The target is a DUF1830 domain-containing protein from Microcystis.

Target sequence: MSNATVNQAIINCVYVNSTEKTAILKNNFDLIGQRRERVVEVGEKIFFKAPEWGHLEIFTYEMATMILEDRIPCRELAI

Starting antibody Fv, with heavy (HC) and light (LC) chains each numbered sequentially: VH: QVQLVQSGAEVKKPGASVKVSCKASGYTSTSYLMVWVRQAPGQGLEWMGDLIVKRNKAFYSENFKGRVTMTRDTSTSTVYMELSSLRSEDTAVYYCARLDFDDDYSMHWGQGTLVTVSS VL: DIQMTQSPSSLSASVGDRVTITCQASQDVSDELSWYQQKPGKAPKLLIYYADNLEDGVPSRFSGSGSGQDYTLTISSLQPEDFATYYCLQDKKVKRTFGQGTKLEIK

In silico complex, binder last:
Amino acid sequence: MSNATVNQAIINCVYVNSTEKTAILKNNFDLIGQRRERVVEVGEKIFFKAPEWGHLEIFTYEMATMILEDRIPCRELAI
Amino acid sequence: QVQLVQSGAEVKKPGASVKVSCKASGYTSTSYLMVWVRQAPGQGLEWMGDLIVKRNKAFYSENFKGRVTMTRDTSTSTVYMELSSLRSEDTAVYYCARLDFDDDYSMHWGQGTLVTVSS
Amino acid sequence: DIQMTQSPSSLSASVGDRVTITCQASQDVSDELSWYQQKPGKAPKLLIYYADNLEDGVPSRFSGSGSGQDYTLTISSLQPEDFATYYCLQDKKVKRTFGQGTKLEIK
């Protein structure tokens, strides 16, 4: 049994791509009905659910190489 | 019952600022946005910005070129929208709306605030 | 920015008619599309969210459909209280944009 079910409440989050590049988002968690990887284009936003302990990794491409730009605690993206 | 009550109508001169309040009551949700939308007479709806009240984080429409500021007072369950450097084309009804995420996607609107800008 | 074009801009219809209103986005909005009803002197009211989900309390004669760039609001049998202006809204971009509105009038 996964103990993730007893850790913390699920929170509602929003990520806004305020960069000038396409962002590839990767979760460090799994939730039913949500993809672990999402693409958010420039100026787009995405609403998602996360455990309070979750993190979101933000990747972009630089000359065909995927670069980790940021790792954000999901609680900093909470609504 | 749940409601959003906005401050009363205002008449302003060009160059002034206006601050519209939006007070919430009866809500139990914890995940929500406050959305501001305006409507000029006889015209459609125009988005002004969103406020994540919990984090005091705002996203503004670039159409207003930095003239909009959204703030909160959590002690009174009130949010504010301030529009500066008013012009005659800012004459409109200003609405606040609450977009709730807790269980369902639901939305409740304030009654609107008429702001008239005239010389 | 995403432009939202509604068609028609106005129409006249009779009670009992089936009415369709379309909304075309200038780019894919991936079902981040909602429909609002507004009566004169009143705030807008949410009808449909995420393209085809009916908000609680909205009559089942309202339905939404479409995907990508092309979306439709349908009223299956028009009632007297349905005469209003209808707006679509995209929420794919941070900057939310409304369609220009469709005024539905009694014939």
């Amino acid at each position: 049994m996964s103990n993730a079910t007893v850790n913390q409440a699920i929170i509602n989050c929003v990520y806004v791509n305020s960069t000038e590049k396409t962002a590839i988002l990767k979760n460090n968690f799994d939730l039913i009905g949500q993809r672990r990887e999402r693409v958010v284009e420039v100026g787009e936003k995405i609403f998602f659910k996360a455990p309070e302990w979750g993190h979101l990794e933000i990747f972009t491409y630089e000359m065909a190489t995927m670069i980790l730009e940021d790792r954000i605690p999901c609680r900093e993206l909470a609504i | 019952q749940v409601q959003l009550v906005q401050s009363g109508a205002e008449v302003k001169k060009p160059g002034a600022s206006v601050k519209v309040s939006c007070k919430a009551s009866g809500y139990t949700s914890t995940s929500y946005l406050m959305v501001w939308v305006r409507q000029a007479p006889g015209q459609g709806l125009e988005w002004m910005g969103d406020l994540i009240v919990k984090r005091n984080k705002a996203f503004y429409s670039e159409n207003f070129k930095g003239r909009v500021t959204m703030t909160r007072d959590t002690s009174t369950s009130t949010v504010y929208m301030e529009l500066s450097s008013l012009r005659s084309e800012d004459t409109a009804v200003y609405y606040c709306a609450r977009l709730d995420f807790d269980d369902d996607y639901s939305m409740h609107w304030g009654q609107g605030t008429l702001v008239t800008v005239s010389s | 920015d995403i432009q939202m074009t509604q068609s028609p801009s106005s129409l006249s219809a009779s009670v009992g008619d089936r009415v369709t209103i379309t909304c075309q986005a200038s780019q894919d909005v991936s079902d981040e599309l909602s429909w609002y009803q507004q009566k004169p002197g009143k705030a807008p009211k949410l009808l449909i969210y995420y393209a085809d989900n009916l908000e609680d309390g909205v009559p089942s004669r309202f339905s939404g459909s479409g995907s990508g760039q092309d979306y439709t609001l349908t009223i299956s049998s028009l009632q007297p209280e349905d005469f209003a202006t209808y707006y679509c809204l995209q929420d794919k971009k941070v900057k939310r944009t409304f369609g220009q509105g469709t005024k539905l009038e009694i014939k």

Every structure and outcome here reflects a computational model's view of the interface, and none is a laboratory measurement.

## Mutant 1

What do HC Ser31Val, LC Lys93Asp and LC Val94Phe do to the starting design?

Together they are expected to hurt badly, so the starting design remains the parent. Valine cannot keep HC Ser31's hydrogen bond to target Asn12, aspartate brings negative charge near target Glu44, and phenylalanine may crowd target Val16. The model cannot place this mutant reliably, so any of these could be responsible.

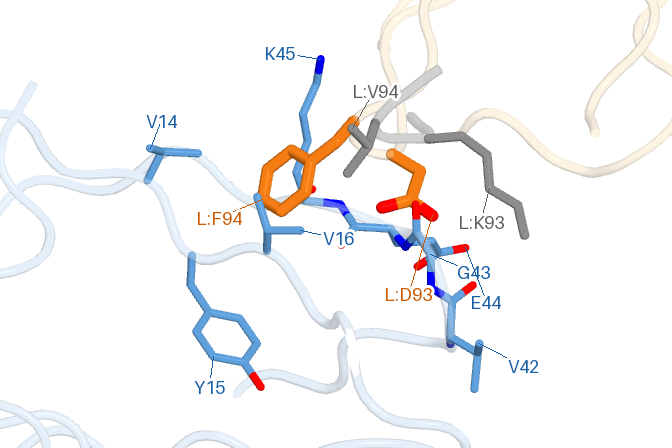
LC Val94Phe and Lys93Asp, overlaid on the parent's pose, with old side chains gray, new ones orange and target residues, including Val16 and Glu44, blue. The close-ups each come from a single predicted structure, whose polar contacts are dashed; some don't hold up in repeat predictions, and the text doesn't count them.

## Mutant 2

How does the parent fare with HC Ser31Leu, HC Arg55Ile and LC Lys93Tyr?

By the model, it becomes far less likely to bind, and the mutations are dropped. All three original residues form hydrogen bonds: HC Ser31 to target Asn12, HC Arg55 to the target backbone at Glu76 and Ala78, and LC Lys93 to that at Val42. Losing these is a plausible cost, though no dependable structure shows it.

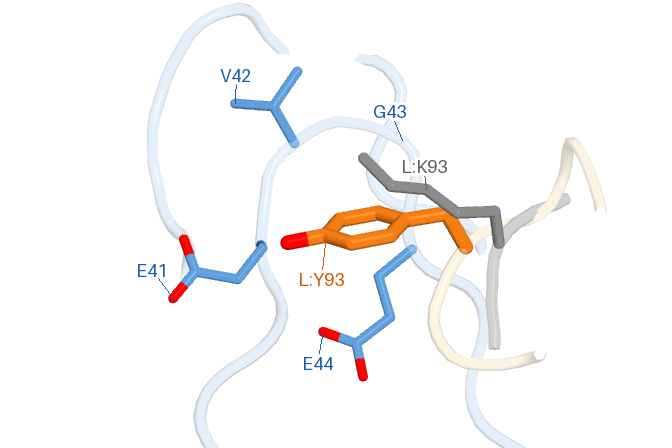
LC Lys93Tyr beside target Val42, Gly43 and Glu44.

## Mutant 3

What follows from HC Phe101Glu alone?

It is expected to hurt severely and is discarded. The parent's CDR-H3 ring rests against target Asn12, Phe47 and Ile79. The mutant's placement is uncertain, but glutamate probably sacrifices that packing while pressing a charge onto a largely hydrophobic patch.

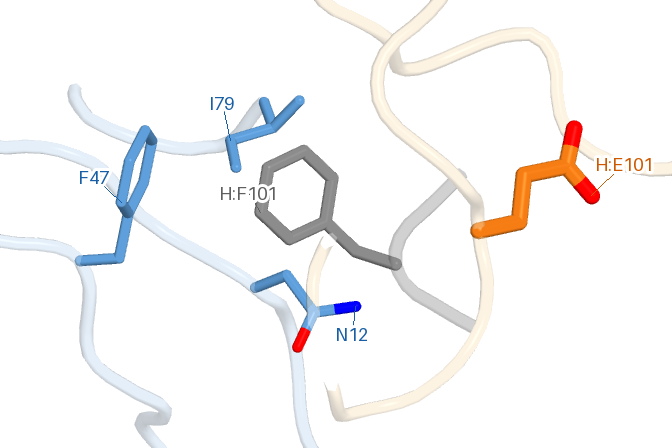
HC Phe101Glu with target Asn12, Phe47 and Ile79.

## Mutant 4

Do HC Asp50Trp, HC Arg55Leu and LC Asp91Tyr help or hurt?

The model expects them to hurt greatly, so the parent stays. HC Asp50 and LC Asp91 both form salt bridges with target Lys45, which aromatic rings cannot do, and leucine lacks HC Arg55's side-chain hydrogen-bond donors. With three mutations and no trustworthy pose, the blame cannot be divided.

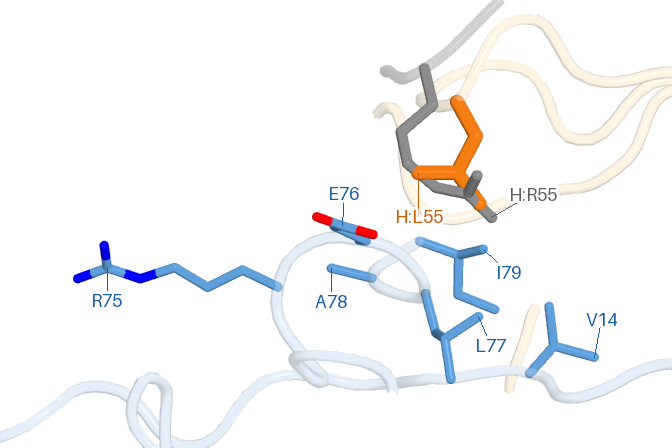
HC Arg55Leu near target Glu76, Leu77 and Ala78.

## Mutant 5

What happens when HC Leu33Phe is paired with LC Lys92Glu?

Binding becomes much less likely, by the model, and neither is kept. HC Leu33 fits against target Phe47 and Ile79, where a ring may be too large. LC Lys92 forms a salt bridge with target Glu44, which glutamate would presumably repel. Both ideas rest on the parent's structure, since the mutant's is unreliable.

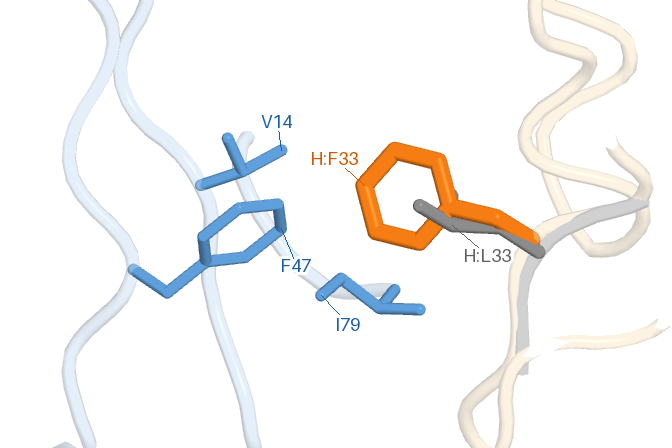
HC Leu33Phe, overlaid on the parent's pose, near target Val14, Phe47 and Ile79.

## Mutant 6

How do LC Asp91Trp and LC Lys93Met affect the design?

They are expected to help, and this mutant becomes the parent. LC position 91 trades its salt bridge with target Lys45 for packing against target Phe47. LC Met93 loses lysine's hydrogen bond to target Val42, but lies along target Gly43 and Glu44 and hydrogen-bonds through its backbone to Lys45. The added packing may outweigh the lost polar contacts, although neither mutation is tested alone.

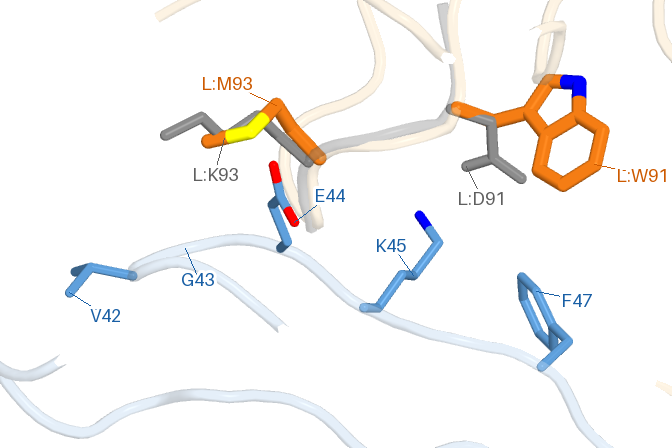
LC Lys93Met and Asp91Trp with target Gly43, Glu44, Lys45 and Phe47.

## Mutant 7

What comes of LC Lys92Arg, Lys95Glu and Arg96Glu, all in CDR-L3?

This mutant is more likely to bind, by the model, and all three are carried forward. LC Glu96 turns a like-charge encounter with target Lys45 into a salt bridge. LC Arg92 keeps the bridge to target Glu44 and adds a hydrogen bond to the target's Val39 backbone, though it approaches positive Arg38. LC Glu95, like the lysine before it, makes no lasting contact. Better charge matching is a reasonable explanation, but the credit belongs to the set.

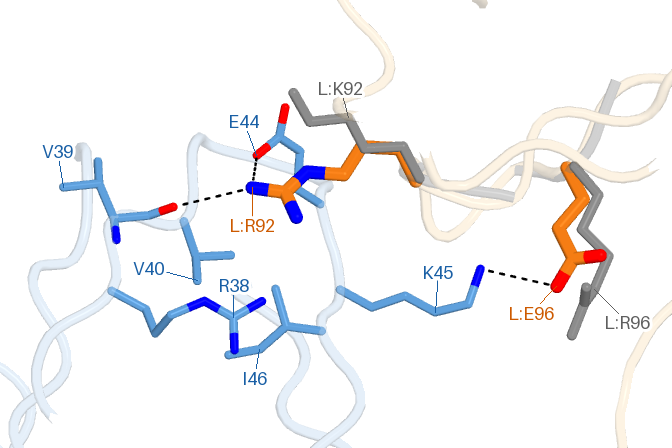
LC Lys92Arg and Arg96Glu with target Arg38, Val39, Glu44 and Lys45.

## Mutant 8

What is the effect of HC Asp102Ser, LC Glu32Trp and LC Arg92Gln?

The trio is expected to hurt considerably and is set aside. LC Trp32 gains packing against target Ile46 and Phe47, but LC Gln92 reduces the salt bridge with target Glu44 to a hydrogen bond. HC position 102 only grazes target Asn12 either way. Elsewhere, HC Asp50 regains its bridge to target Lys45, while HC Ser31, Leu33 and Lys54 lose contacts with target Ile79. The losses appear to outweigh the gains.

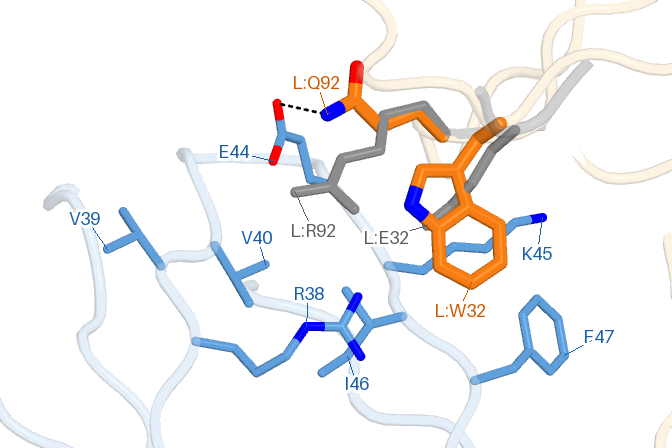
LC Arg92Gln and Glu32Trp with target Glu44, Ile46 and Phe47.

## Mutant 9

Where do LC Trp91Asp and LC Val94Ile leave the design?

They leave it far less likely to bind, by the model, so the parent stands. LC Asp91 keeps a backbone hydrogen bond to target Lys45 but no longer covers target Phe47. LC Ile94 still touches target Val16 and now leans on Gly43. The missing aromatic contact seems the likelier cause.

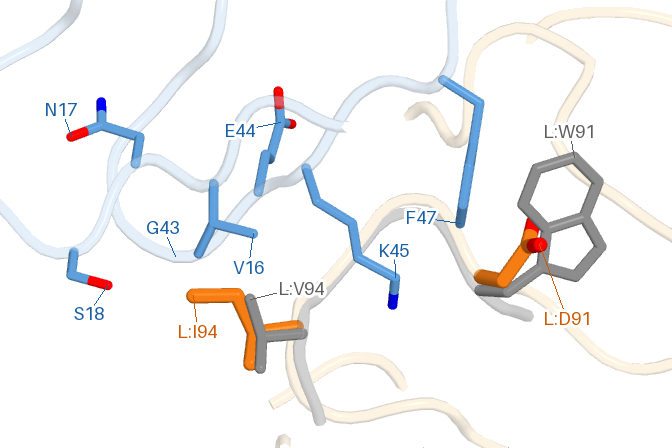
LC Val94Ile and Trp91Asp with target Val16, Gly43, Lys45 and Phe47.

## Mutant 10

What does HC Ile52His do in CDR-H2?

The model expects it to hurt sharply, and isoleucine is retained. HC Ile52 sits against target Ile79, one aliphatic side chain on another. A flat, polar histidine probably suits that contact poorly, though the model settles on no clear arrangement for it.

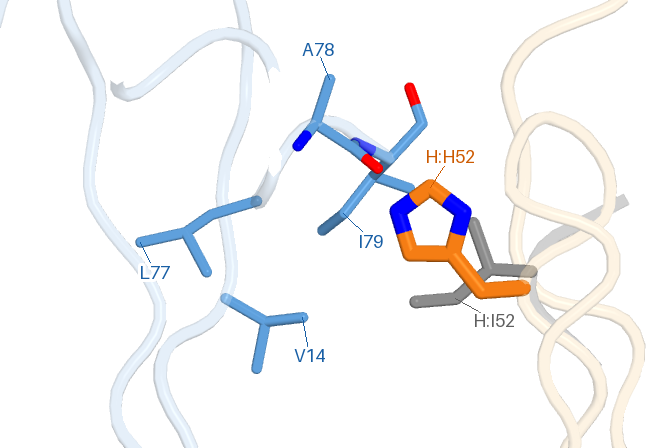
HC Ile52His, overlaid on the parent's pose, near target Val14, Leu77 and Ile79.

## Mutant 11

How does LC Glu32Lys, a charge reversal in CDR-L1, turn out?

It is expected to help and joins the parent. Glutamate only skims target Arg38, Lys45 and Ile46, whereas lysine forms a salt bridge with target Glu44, apparently worth the nearness of Arg38's like charge. Elsewhere, HC Asp50 bridges to target Lys45 again, and LC Glu96 settles against the same lysine. In exchange, HC Ser31 loses its packing on target Asn12, and LC Trp91 and Arg92 lose hydrogen bonds to target Lys45 and Val39, respectively.

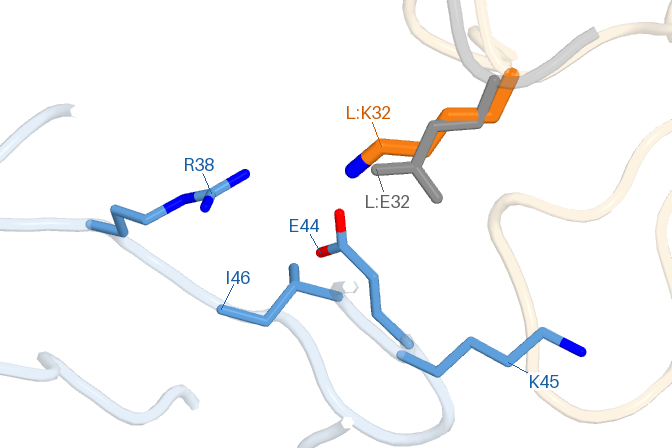
LC Glu32Lys among target Arg38, Glu44, Lys45 and Ile46.

## Mutant 12

What about HC Arg55Trp with LC Val94Asn?

By the model, this mutant is much less likely to bind, and it goes no further. HC Arg55 lies along target Glu76, Leu77 and Ala78, making backbone hydrogen bonds that tryptophan is unlikely to reproduce. Asparagine puts a polar group where LC Val94 meets target Val16. Either could matter, and there is no reliable pose to consult.

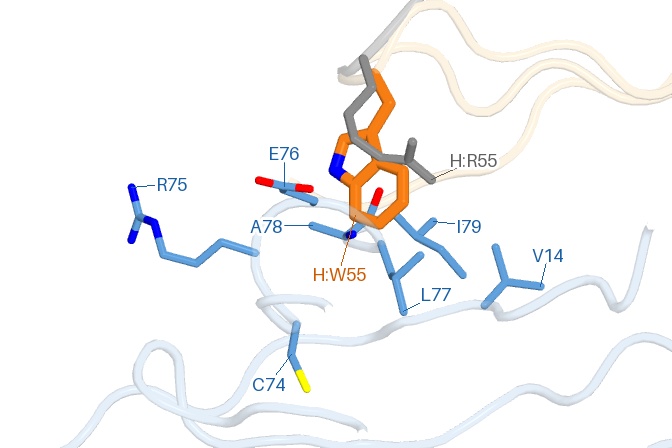
HC Arg55Trp, overlaid on the parent's pose, beside target Glu76, Leu77 and Ala78.

## Mutant 13

What does HC Ser31Leu do by itself?

It is expected to hurt, so serine stays. This CDR-H1 serine hydrogen-bonds to target Asn12 and the Ile79 backbone, whereas leucine merely brushes Ile79. HC Lys54 also loses its hold on that target residue. The position seems to suit a small polar side chain, consistent with mutants 1 and 2.

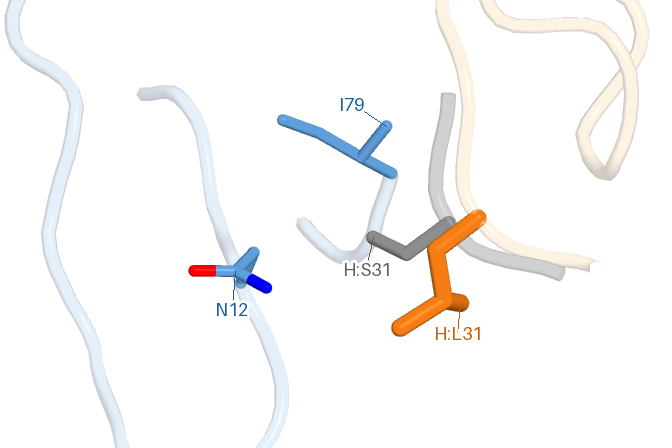
HC Ser31Leu with target Asn12 and Ile79.

## Mutant 14

How does LC Val94Ile fare alone?

The mutant is about as likely to bind as the parent, by the model, and valine is kept. Both residues touch target Val16 and share a backbone hydrogen bond with target Gly43, and isoleucine's extra packing on Gly43 brings no evident benefit. This points to LC Trp91Asp as the problem in mutant 9, although that mutant has a slightly different parent.

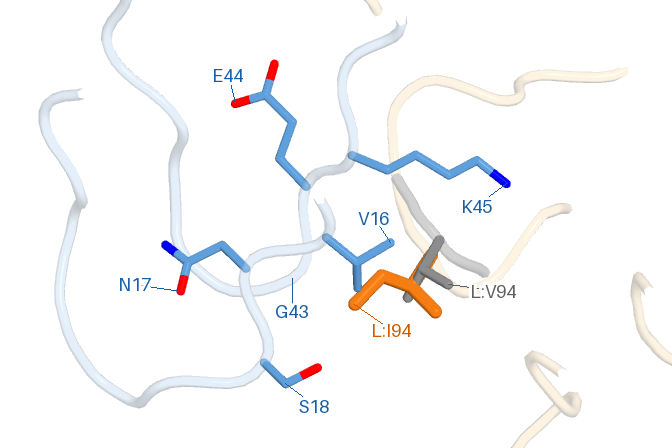
LC Val94Ile near target Val16, Gly43 and Lys45.

## Mutant 15

What results from HC Tyr32Asn, Ile52Pro and Phe59Ile?

The combination is expected to hurt and is not adopted. The mutated residues' own contacts do not explain why: HC position 32 stays marginal, HC Pro52 still meets target Ile79, and HC Ile59 reaches target Val14 as well as Val16. However, HC Ser31 and Lys54 lose their hydrogen bonds to target Ile79, and HC Lys54 its packing too, even as HC Ser31 gains packing on target Asn12. A shift in the HC loops may be responsible.

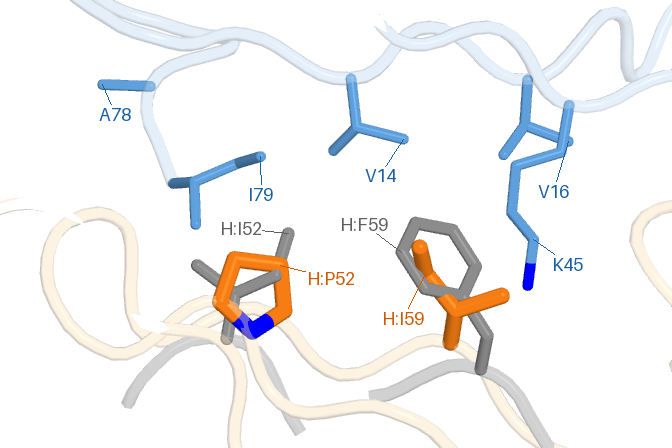
HC Ile52Pro and Phe59Ile with target Val14, Val16 and Ile79.

## What the predictions favor

The best design is mutant 11, which carries LC Glu32Lys, Asp91Trp, Lys92Arg, Lys93Met, Lys95Glu and Arg96Glu with an unchanged HC. Its interface is confidently predicted, and by the model it is far more likely to bind than the starting design.

Final sequence: VH: QVQLVQSGAEVKKPGASVKVSCKASGYTSTSYLMVWVRQAPGQGLEWMGDLIVKRNKAFYSENFKGRVTMTRDTSTSTVYMELSSLRSEDTAVYYCARLDFDDDYSMHWGQGTLVTVSS VL: DIQMTQSPSSLSASVGDRVTITCQASQDVSDKLSWYQQKPGKAPKLLIYYADNLEDGVPSRFSGSGSGQDYTLTISSLQPEDFATYYCLQWRMVEETFGQGTKLEIK

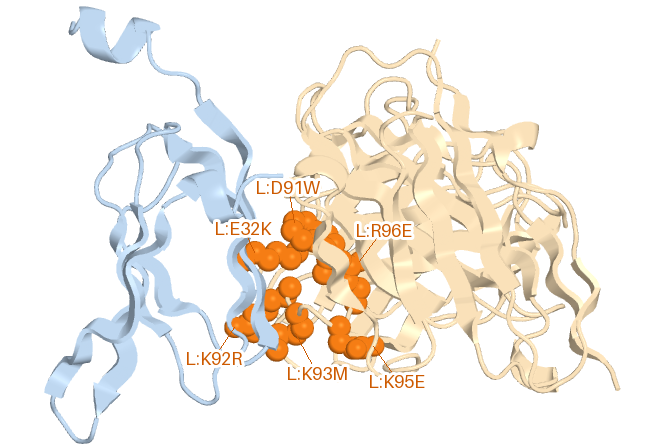
The final complex, with the target pale blue, the binder pale orange and side chains that differ from the start as orange spheres.

The predictions favor hydrophobic cover for target Phe47 and Ile79, with aromatic rings at HC 101 and LC 91 and aliphatic side chains at HC 33 and 52. Around that patch they favor hydrogen-bond donors: a small serine at HC 31, and HC Lys54 and Arg55 reaching the backbone at the target's C-terminal end.

Along the target strand bearing Glu44 and Lys45, they favor matched charges: positive residues at LC 32 and 92 for the glutamate, and acidic ones at HC 50 and LC 96 for the lysine. LC 92 and 94 pair with this strand through their backbones, with LC Met93 lying alongside. Valine or isoleucine serves at LC 94, which joins HC Phe59 against target Val16.

The clearest things to avoid are an acid at HC 101, histidine at HC 52 and leucine at HC 31. Combined mutations also argue, less directly, against removing the ring at LC 91, the positive charge at LC 92 or the arginine at HC 55, and against gaining packing at the expense of the hydrogen bonds to target Ile79.